Substitutions in a minibinder against a Sulfurimonas DUF2018 protein

The target was a DUF2018 family protein from Sulfurimonas, possibly just one domain of it. Its binding site was mostly helical, with nonpolar side chains interspersed with polar and charged ones.

Target sequence: MAKFEALLEDEDNIFGGTPKSKYWDFHNQVSKDLAEDEFDNIVEKIAVMEAILAESNGIENIDNMIRTYVLENSAEVEHMKKNVYMELASSLLERVND

Starting binder, 86 residues: MSEELRELRMLMEQAQINLQKVKEDIRKFGRNEELMRVLFFFVDLAFALLQAIKAGDVGEVEEFRERLRVVREQYEAVRRRLRAAQ

Modelled complex:
């Protein structure tokens, strides 16, 4: 399994691209309606997450909290984004009919 | 339908079944980095199979069969490690 250990850190070539670039390739392959539905699901998730955070932190503080987190944890955020792109690609595939 | 096109559809079905199993494992074990990469391997394979099926392009059936076999082996190895670490 040495290849998988090496694969975890190589963002450029394992998939013939990155999670981000592959996601956009998939997005462009599906119908416009499917892509729009998936984007709407993302919008819904963001809206709910903000509502939950606002309950504990106040709505006026959320943007600054996000901004500060990104500045202090930039490498971690880049890894988190790759995982989110992988999950979004999986979700998009679920919408594709046979 | 040609035998090769039928096989592409069967490989697609197998990829989707394994993808669902990976998603269940992610819910159980969390967003483990190895599970996330296996998830993406199956997603990438599924999209490639969909393109081939849609185009009726059966020239790469053996390559898809081998890709599925390899990704499944990687998935089994990851599952074994996760169960051992529990």
């Amino acid at each position: 399994m040495a290849k998988f250990e090496a694969l975890l850190e190589d963002e450029d070539n394992i998939f013939g691209g990155t999670p981000k670039s592959k996601y956009w390739d998939f997005h462009n392959q599906v119908s416009k309606d499917l892509a729009e539905d998936e984007f709407d699901n993302i919008v819904e998730k963001i809206a709910v997450m903000e509502a939950i955070l606002a309950e504990s932190n106040g709505i006026e503080n959320i943007d600054n909290m996000i901004r500060t987190y990104v500045l202090e944890n930039s490498a971690e955020v880049e890894h988190m984004k790759k995982n989110v792109y992988m999950e979004l690609a999986s979700s998009l595939l679920e919408r594709v009919n046979d | 339908m040609s035998e090769e096109l039928r096989e592409l559809r069967m490989l697609m079905e197998q990829a989707q079944i394994n993808l669902q199993k990976v998603k269940e494992d992610i819910r159980k074990f969390g967003r483990n980095e190895e599970l996330m990469r296996v998830l993406f391997f199956f997603v990438d394979l599924a999209f490639a199979l969909l393109q081939a099926i849609k185009a009726g392009d059966v020239g790469e059936v053996e390559e898809f069969r081998e890709r599925l076999r390899v990704v499944r082996e990687q998935y089994e190895a990851v599952r074994r490690r996760l169960r051992a670490a529990q």

All structures and binding effects here were predicted, not measured. The binder engaged mainly through helix 2, and each mutant was built on, and compared with, the best design so far.

The p.Glu33Asp/p.Phe40Leu mutant was predicted to be about as potent a binder as the starting design. In helix 2, Glu33 had grazed target Asn83, whereas Asp33 hydrogen-bonded to target His79. Leu40 kept the target's Pro19 and Met86 but lost Phe15, Lys22, Phe26 and Ala89. The new bond may have offset the reduced packing.

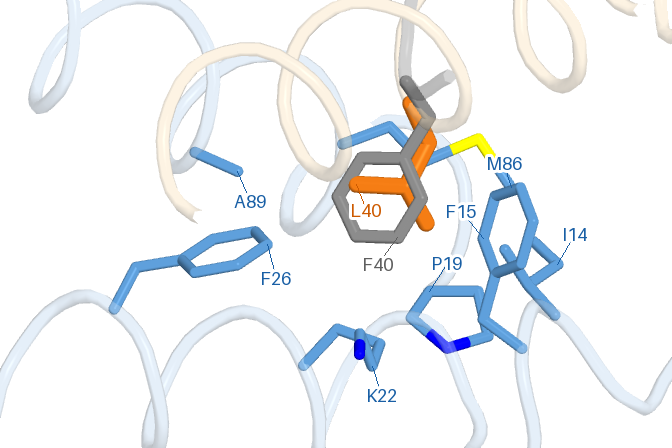
The p.Phe40Leu substitution near target Pro19, Phe26 and Met86, with the old side chain gray, the new one orange and target residues blue. These views use one predicted model apiece and draw its polar contacts as dashes; the text counts only contacts that most of the models share.

Introducing p.Arg31Gln/p.Val43Arg was predicted to lower binding sharply. Arg31, in a binder loop, had formed a salt bridge with target Glu87, and Val43 had rested against target Phe26, Ala89 and Ser90. No reliable pose emerged. A long, charged arginine plausibly fitted that snug spot badly, though the loop change could also have mattered.

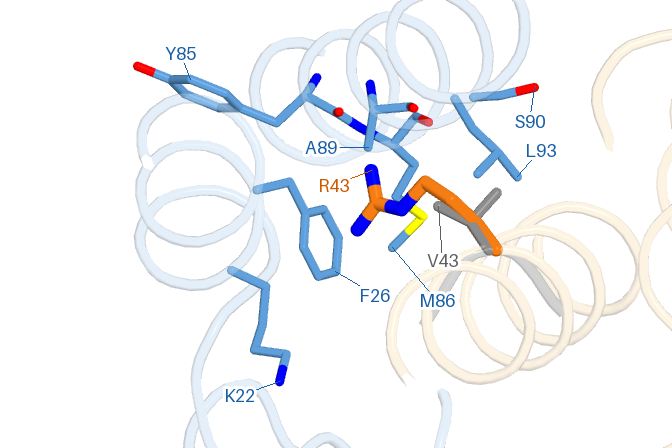
The p.Val43Arg substitution, laid onto the earlier design's pose, with target Phe26, Ala89 and Ser90.

In the binder, p.Phe47Val/p.Val78Ile produced looser modelled binding. Phe47 had spanned target Phe26, Leu92 and Leu93, but valine reached only Phe26. Position 78, in helix 3, made no lasting target contact either way, so the missing ring was the likelier cause.

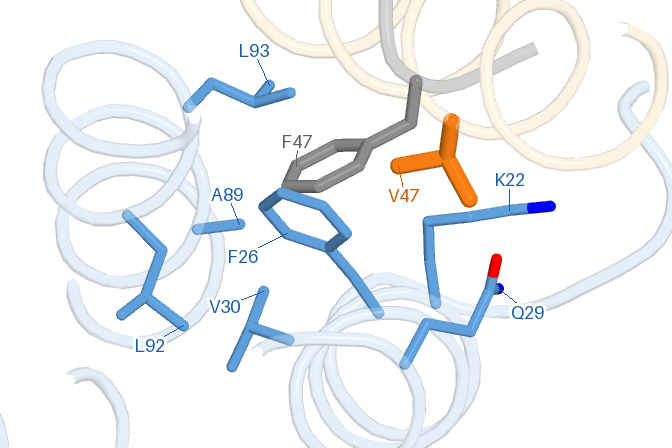
The p.Phe47Val substitution with target Phe26, Leu92 and Leu93.

With p.Arg31Tyr/p.Gln74Leu, predicted affinity was neither raised nor lowered appreciably. Tyr31 gave up both the salt bridge to target Glu87 and an unfavorable approach to target Lys45, instead packing on and hydrogen-bonding to target Asn83. Leu74, in helix 3, added contact with target Leu8. The salt bridge thus appeared replaceable, at least alongside these gains.

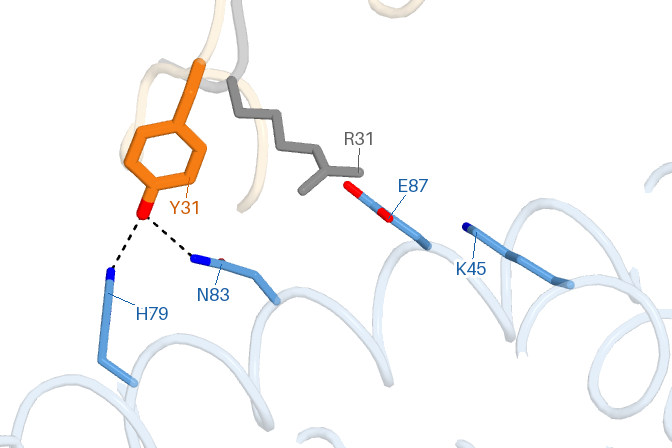
The p.Arg31Tyr substitution with target Lys45, Asn83 and Glu87.

Introduced into this binder, p.Ala46Ile/p.Leu50Ile was a predicted setback. Ile46 lay against target Leu93, as alanine had. Leu50 had packed on target Val96, whereas Ile50 only brushed Val96 and Leu93. Binder Phe40 also lost target Phe26. Two beta-branched residues a helical turn apart may have kept helix 2 from seating well.

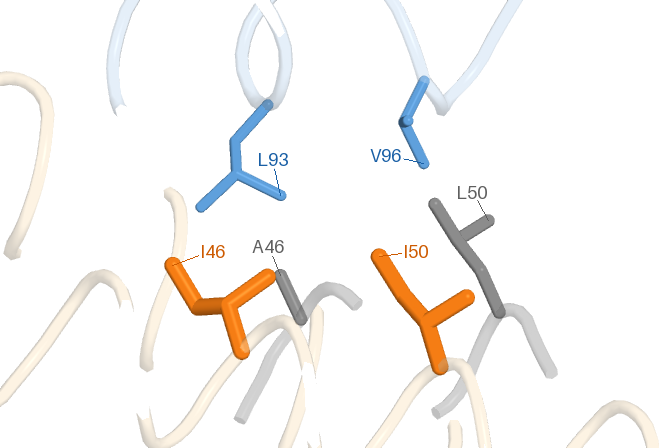
The p.Ala46Ile/p.Leu50Ile substitutions with target Leu93 and Val96.

What p.Val38Ile/p.Phe41Thr did to computed binding was leave it much as it was. Position 38 had no persistent target contact with either side chain. Thr41 abandoned the packing of Phe41 on target Ile14 and Phe15. The pose shifted, and Gln16 in binder helix 1 hydrogen-bonded to the target backbone at Leu93 and Val96, perhaps compensating.

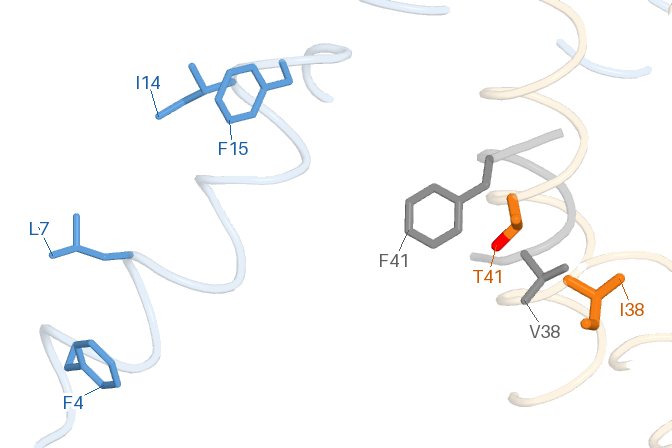
The p.Val38Ile/p.Phe41Thr substitutions with target Ile14 and Phe15.

The p.Arg37Glu/p.Phe47Tyr pair left the binder about equally potent in the predictions. Arg37 had hydrogen-bonded to the backbone of target Leu8, while Glu37 leaned on target Phe4. In a shifted pose, Tyr47 lost the target's Leu92 and Leu93, kept Phe26 and hydrogen-bonded to Asp25. Unlike valine, tyrosine retained a ring and offered a polar bond, which may explain why it was tolerated.

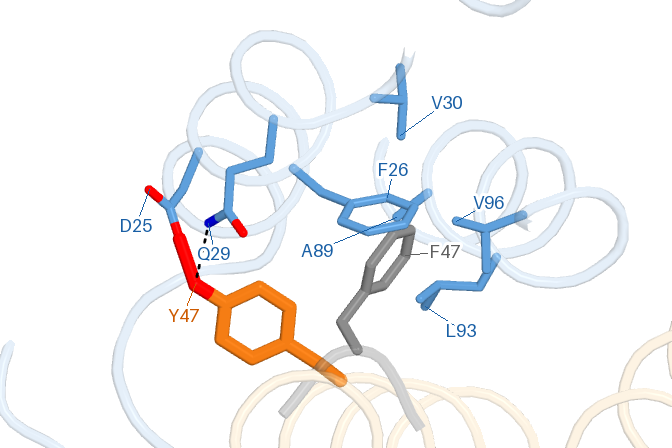
The p.Phe47Tyr substitution with target Asp25, Phe26 and Leu93.

Introducing p.Arg31Thr/p.Asp44Gly was expected to lower binding greatly. Asp44 had paired with target Lys22 and packed on target Phe26, and Arg31 had paired with target Glu87. The mutant could not be placed confidently on the target. Removing both salt bridges while putting flexible glycine into the main binding helix was a plausible cause, but the effects could not be separated.

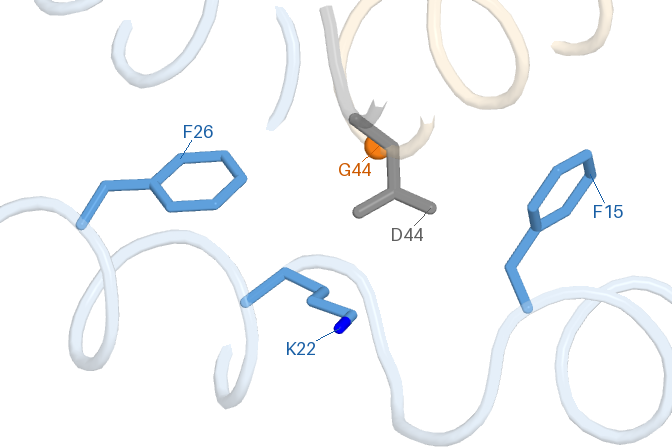
The p.Asp44Gly substitution with target Phe15, Lys22 and Phe26.

By comparison with the best design so far, still the starting one, p.Phe40Tyr/p.Asp44Leu produced roughly equivalent predicted binding. The pose moved, and Tyr40 retained only Pro19 and Met86 of the target residues that Phe40 had touched. Leu44 swapped the salt bridge for packing on target Phe15 and Lys22, suggesting that position 44 did not need a charge.

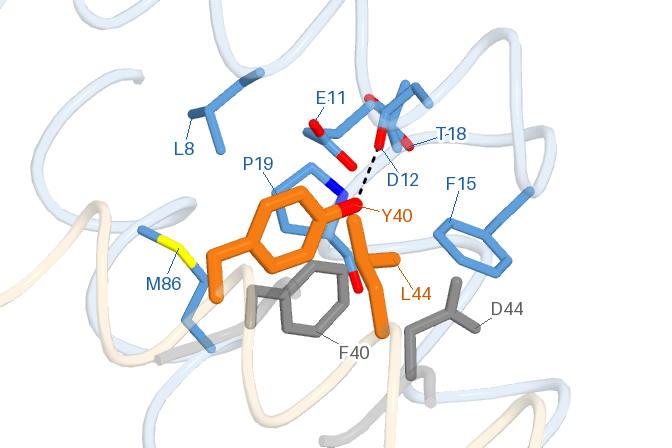
The p.Phe40Tyr/p.Asp44Leu substitutions with target Phe15, Pro19 and Met86.

For p.Arg37Phe/p.Phe40Trp, modelled affinity was essentially unchanged. Phe37 traded arginine's backbone hydrogen bond for packing on target Phe4, Leu7, Leu8 and Phe15. As the pose shifted, Trp40 kept the target's Phe15, Pro19 and Met86 and gained Glu11 and Thr18, but left Lys22, Phe26 and Ala89. The gains and losses may have cancelled.

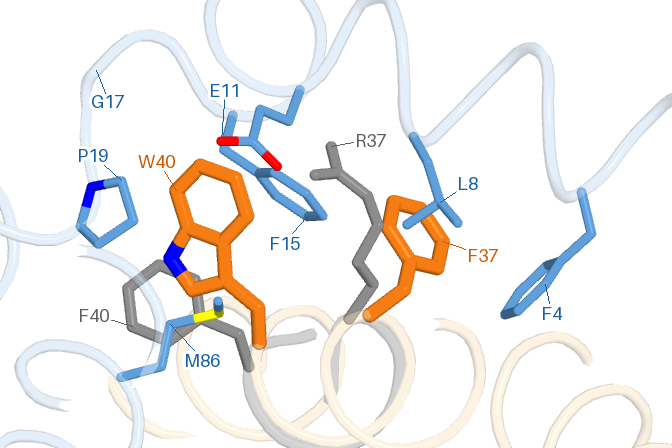
The p.Arg37Phe/p.Phe40Trp substitutions with target Phe4, Leu8, Phe15 and Met86.

Introduced into the binder, p.Glu33Asp/p.Asp44Asn was a predicted improvement, and both substitutions were carried forward. Asp33 again hydrogen-bonded to target His79, where Glu33 had only grazed Asn83. Asn44 lost the salt bridge to target Lys22 but stayed against target Phe26. A neutral amide may be cheaper to bury beside a ring than a carboxylate, although neither substitution was tested alone.

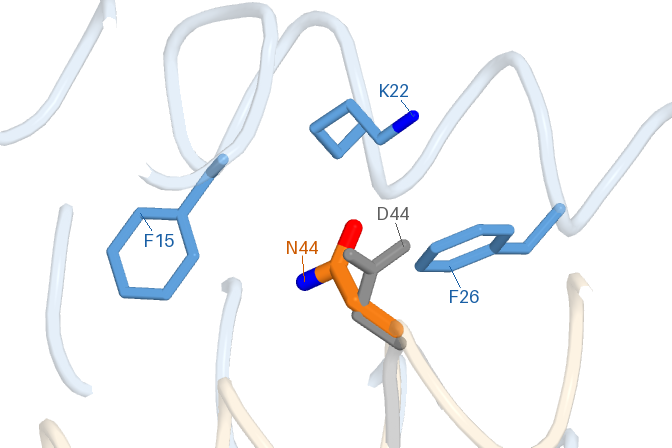
The p.Asp44Asn substitution with target Phe15, Lys22 and Phe26.

What p.Arg37Tyr/p.Phe40Trp did to the predicted binding of that new design was strengthen it, and these substitutions were kept too. Arg37 had by then been resting on target Phe15, whereas Tyr37 packed on target Phe4 and Leu7. Trp40 preserved phenylalanine's contacts with target Phe15, Pro19, Lys22, Phe26 and Met86 and regained Ala89, though binder Asp33 lost its bond to His79. Since tryptophan had brought no gain alongside Phe37 in the starting design, any benefit from it probably depended on its neighbors.

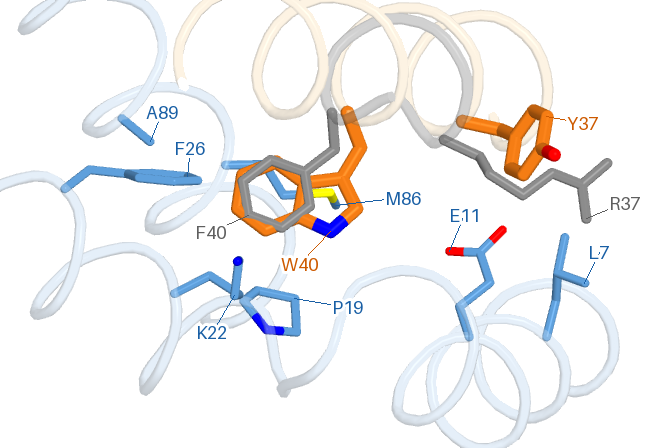
The p.Arg37Tyr/p.Phe40Trp substitutions with target Leu7, Pro19, Phe26 and Met86.

The p.Arg9Lys/p.Arg67Leu pair rendered the binder less potent, in the predictions, than the best design so far, now carrying Asp33, Tyr37, Trp40 and Asn44. Neither arginine, in helices 1 and 3 respectively, had touched the target consistently. Lys9 did not either, and Leu67 just skimmed target Ile14. Binder Leu19 and Lys23 lost target Ser90, but the contacts offered no clear explanation.

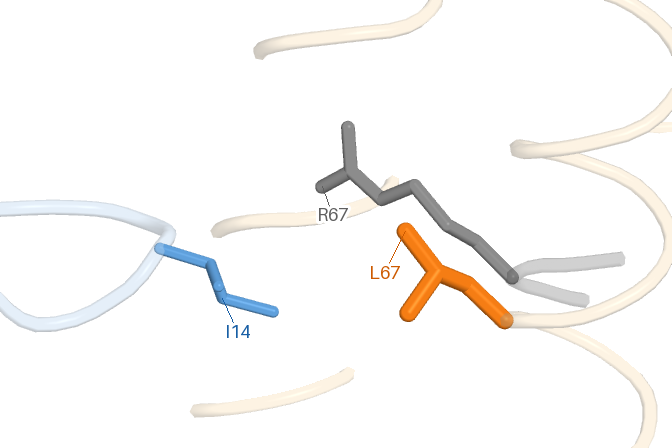
The p.Arg67Leu substitution with target Ile14.

Introducing p.Glu63Lys/p.Phe64Tyr lowered computed binding. Neither helix 3 position had made a stable target contact. Lys63 now reached target Asp12, without a salt bridge, while Tyr64 stayed out of the interface. The pose shifted and helix 1 again lost target Ser90, so the effect may have been indirect.

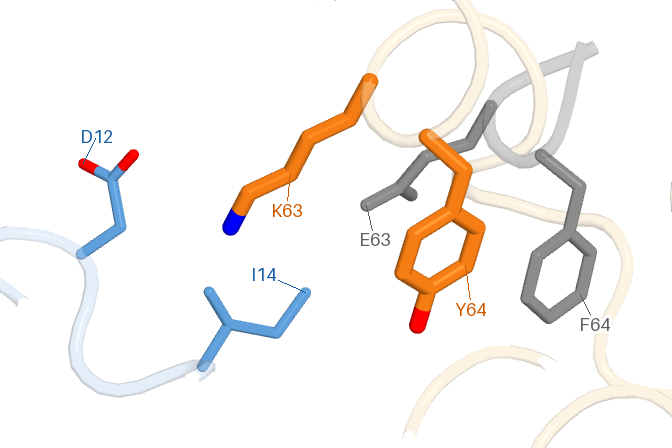
The p.Glu63Lys/p.Phe64Tyr substitutions with target Asp12 and Ile14.

In this binder, p.Met12Phe/p.Tyr37Glu produced looser predicted binding. In helix 1, Met12 had barely reached target Leu93, whereas Phe12 packed on target Val96. Glu37 kept target Phe4 but lost Leu7. Glutamate had been tolerated in place of arginine, so the cost may have come from giving up a ring on that nonpolar patch.

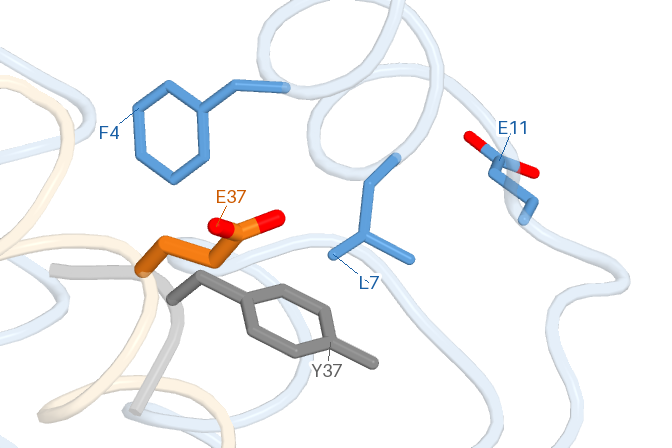
The p.Tyr37Glu substitution with target Phe4, Leu7 and Glu11.

With p.Met12Phe/p.Phe41Leu, expected affinity neither rose nor fell noticeably. Phe12 again settled on target Val96, and Leu41 packed on target Phe15, which Phe41 had only brushed in this background. That Phe12 was tolerated here pointed toward Glu37 as the previous mutant's problem, without proving it.

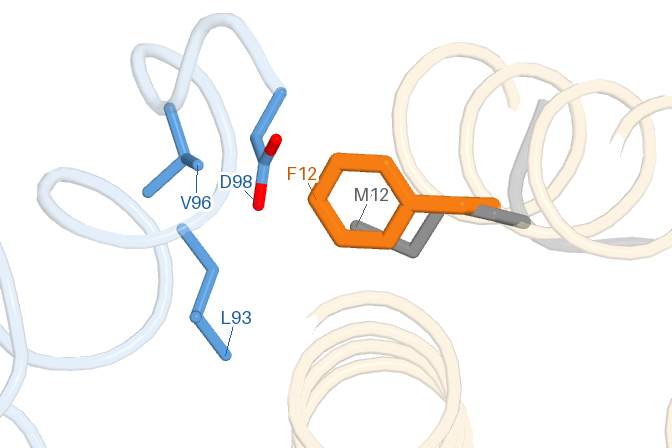
The p.Met12Phe substitution with target Leu93, Val96 and Asp98.

Introduced into the binder, p.Leu49Ile/p.Glu60Lys was predicted to be roughly neutral. Neither position 49, in helix 2, nor position 60, in a loop, held a target contact before or after. Helix 1 lost target Ser90 here too, so that loss alone was unlikely to explain the earlier setbacks.

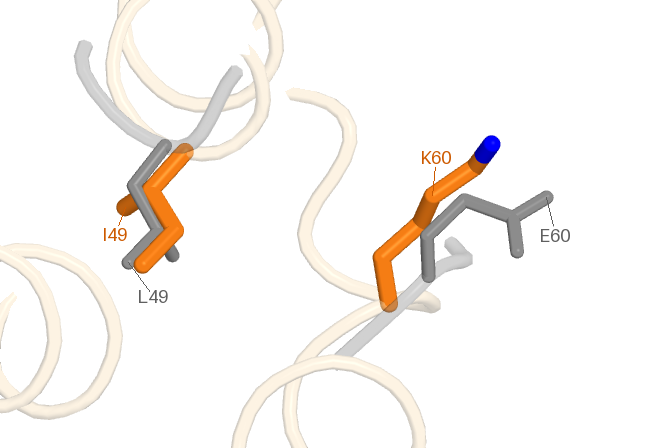
The p.Leu49Ile/p.Glu60Lys substitutions, with no target residue near enough to be drawn.

The best design overall was p.Glu33Asp/p.Arg37Tyr/p.Phe40Trp/p.Asp44Asn. It had a confidently modelled interface and was predicted to bind far better than the starting design.

Final sequence: MSEELRELRMLMEQAQINLQKVKEDIRKFGRNDELMYVLWFFVNLAFALLQAIKAGDVGEVEEFRERLRVVREQYEAVRRRLRAAQ

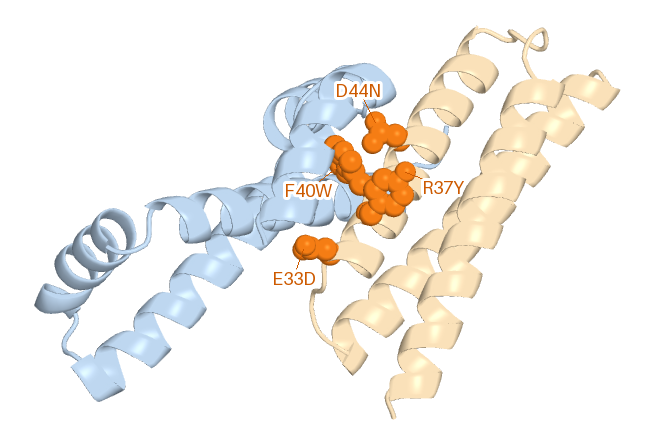
The whole final complex, with the target pale blue, the binder pale orange and side chains that differ from the start as orange spheres.

The predictions favored a largely nonpolar face on binder helix 2, with Trp40 spanning the target from Phe15 to Met86, Tyr37 on target Phe4 and Leu7, and a ring at 47 against target Phe26. Between these sat compact Val43 and neutral Asn44, while Ala46 and Leu50 covered target Leu93 and Val96. Binder Met36 and Leu39 packed on target Met86, and Asp33 ended up against target Phe4. Polar contacts lined the edges: binder Gln16 with the backbone of target Leu93, Gln20 and Lys23 with target Glu94, and Arg31 with target Glu87. Binder position 41 was permissive.

The predictions argued against arginine at binder position 43 or glycine at 44, each paired with a smaller polar residue at 31. They also disfavored valine at 47, isoleucines at both 46 and 50, and glutamate in place of Tyr37, and even changes outside the main binding face sometimes cost predicted affinity. Because every mutant carried two substitutions, these preferences were firmer for the combinations than for any single residue.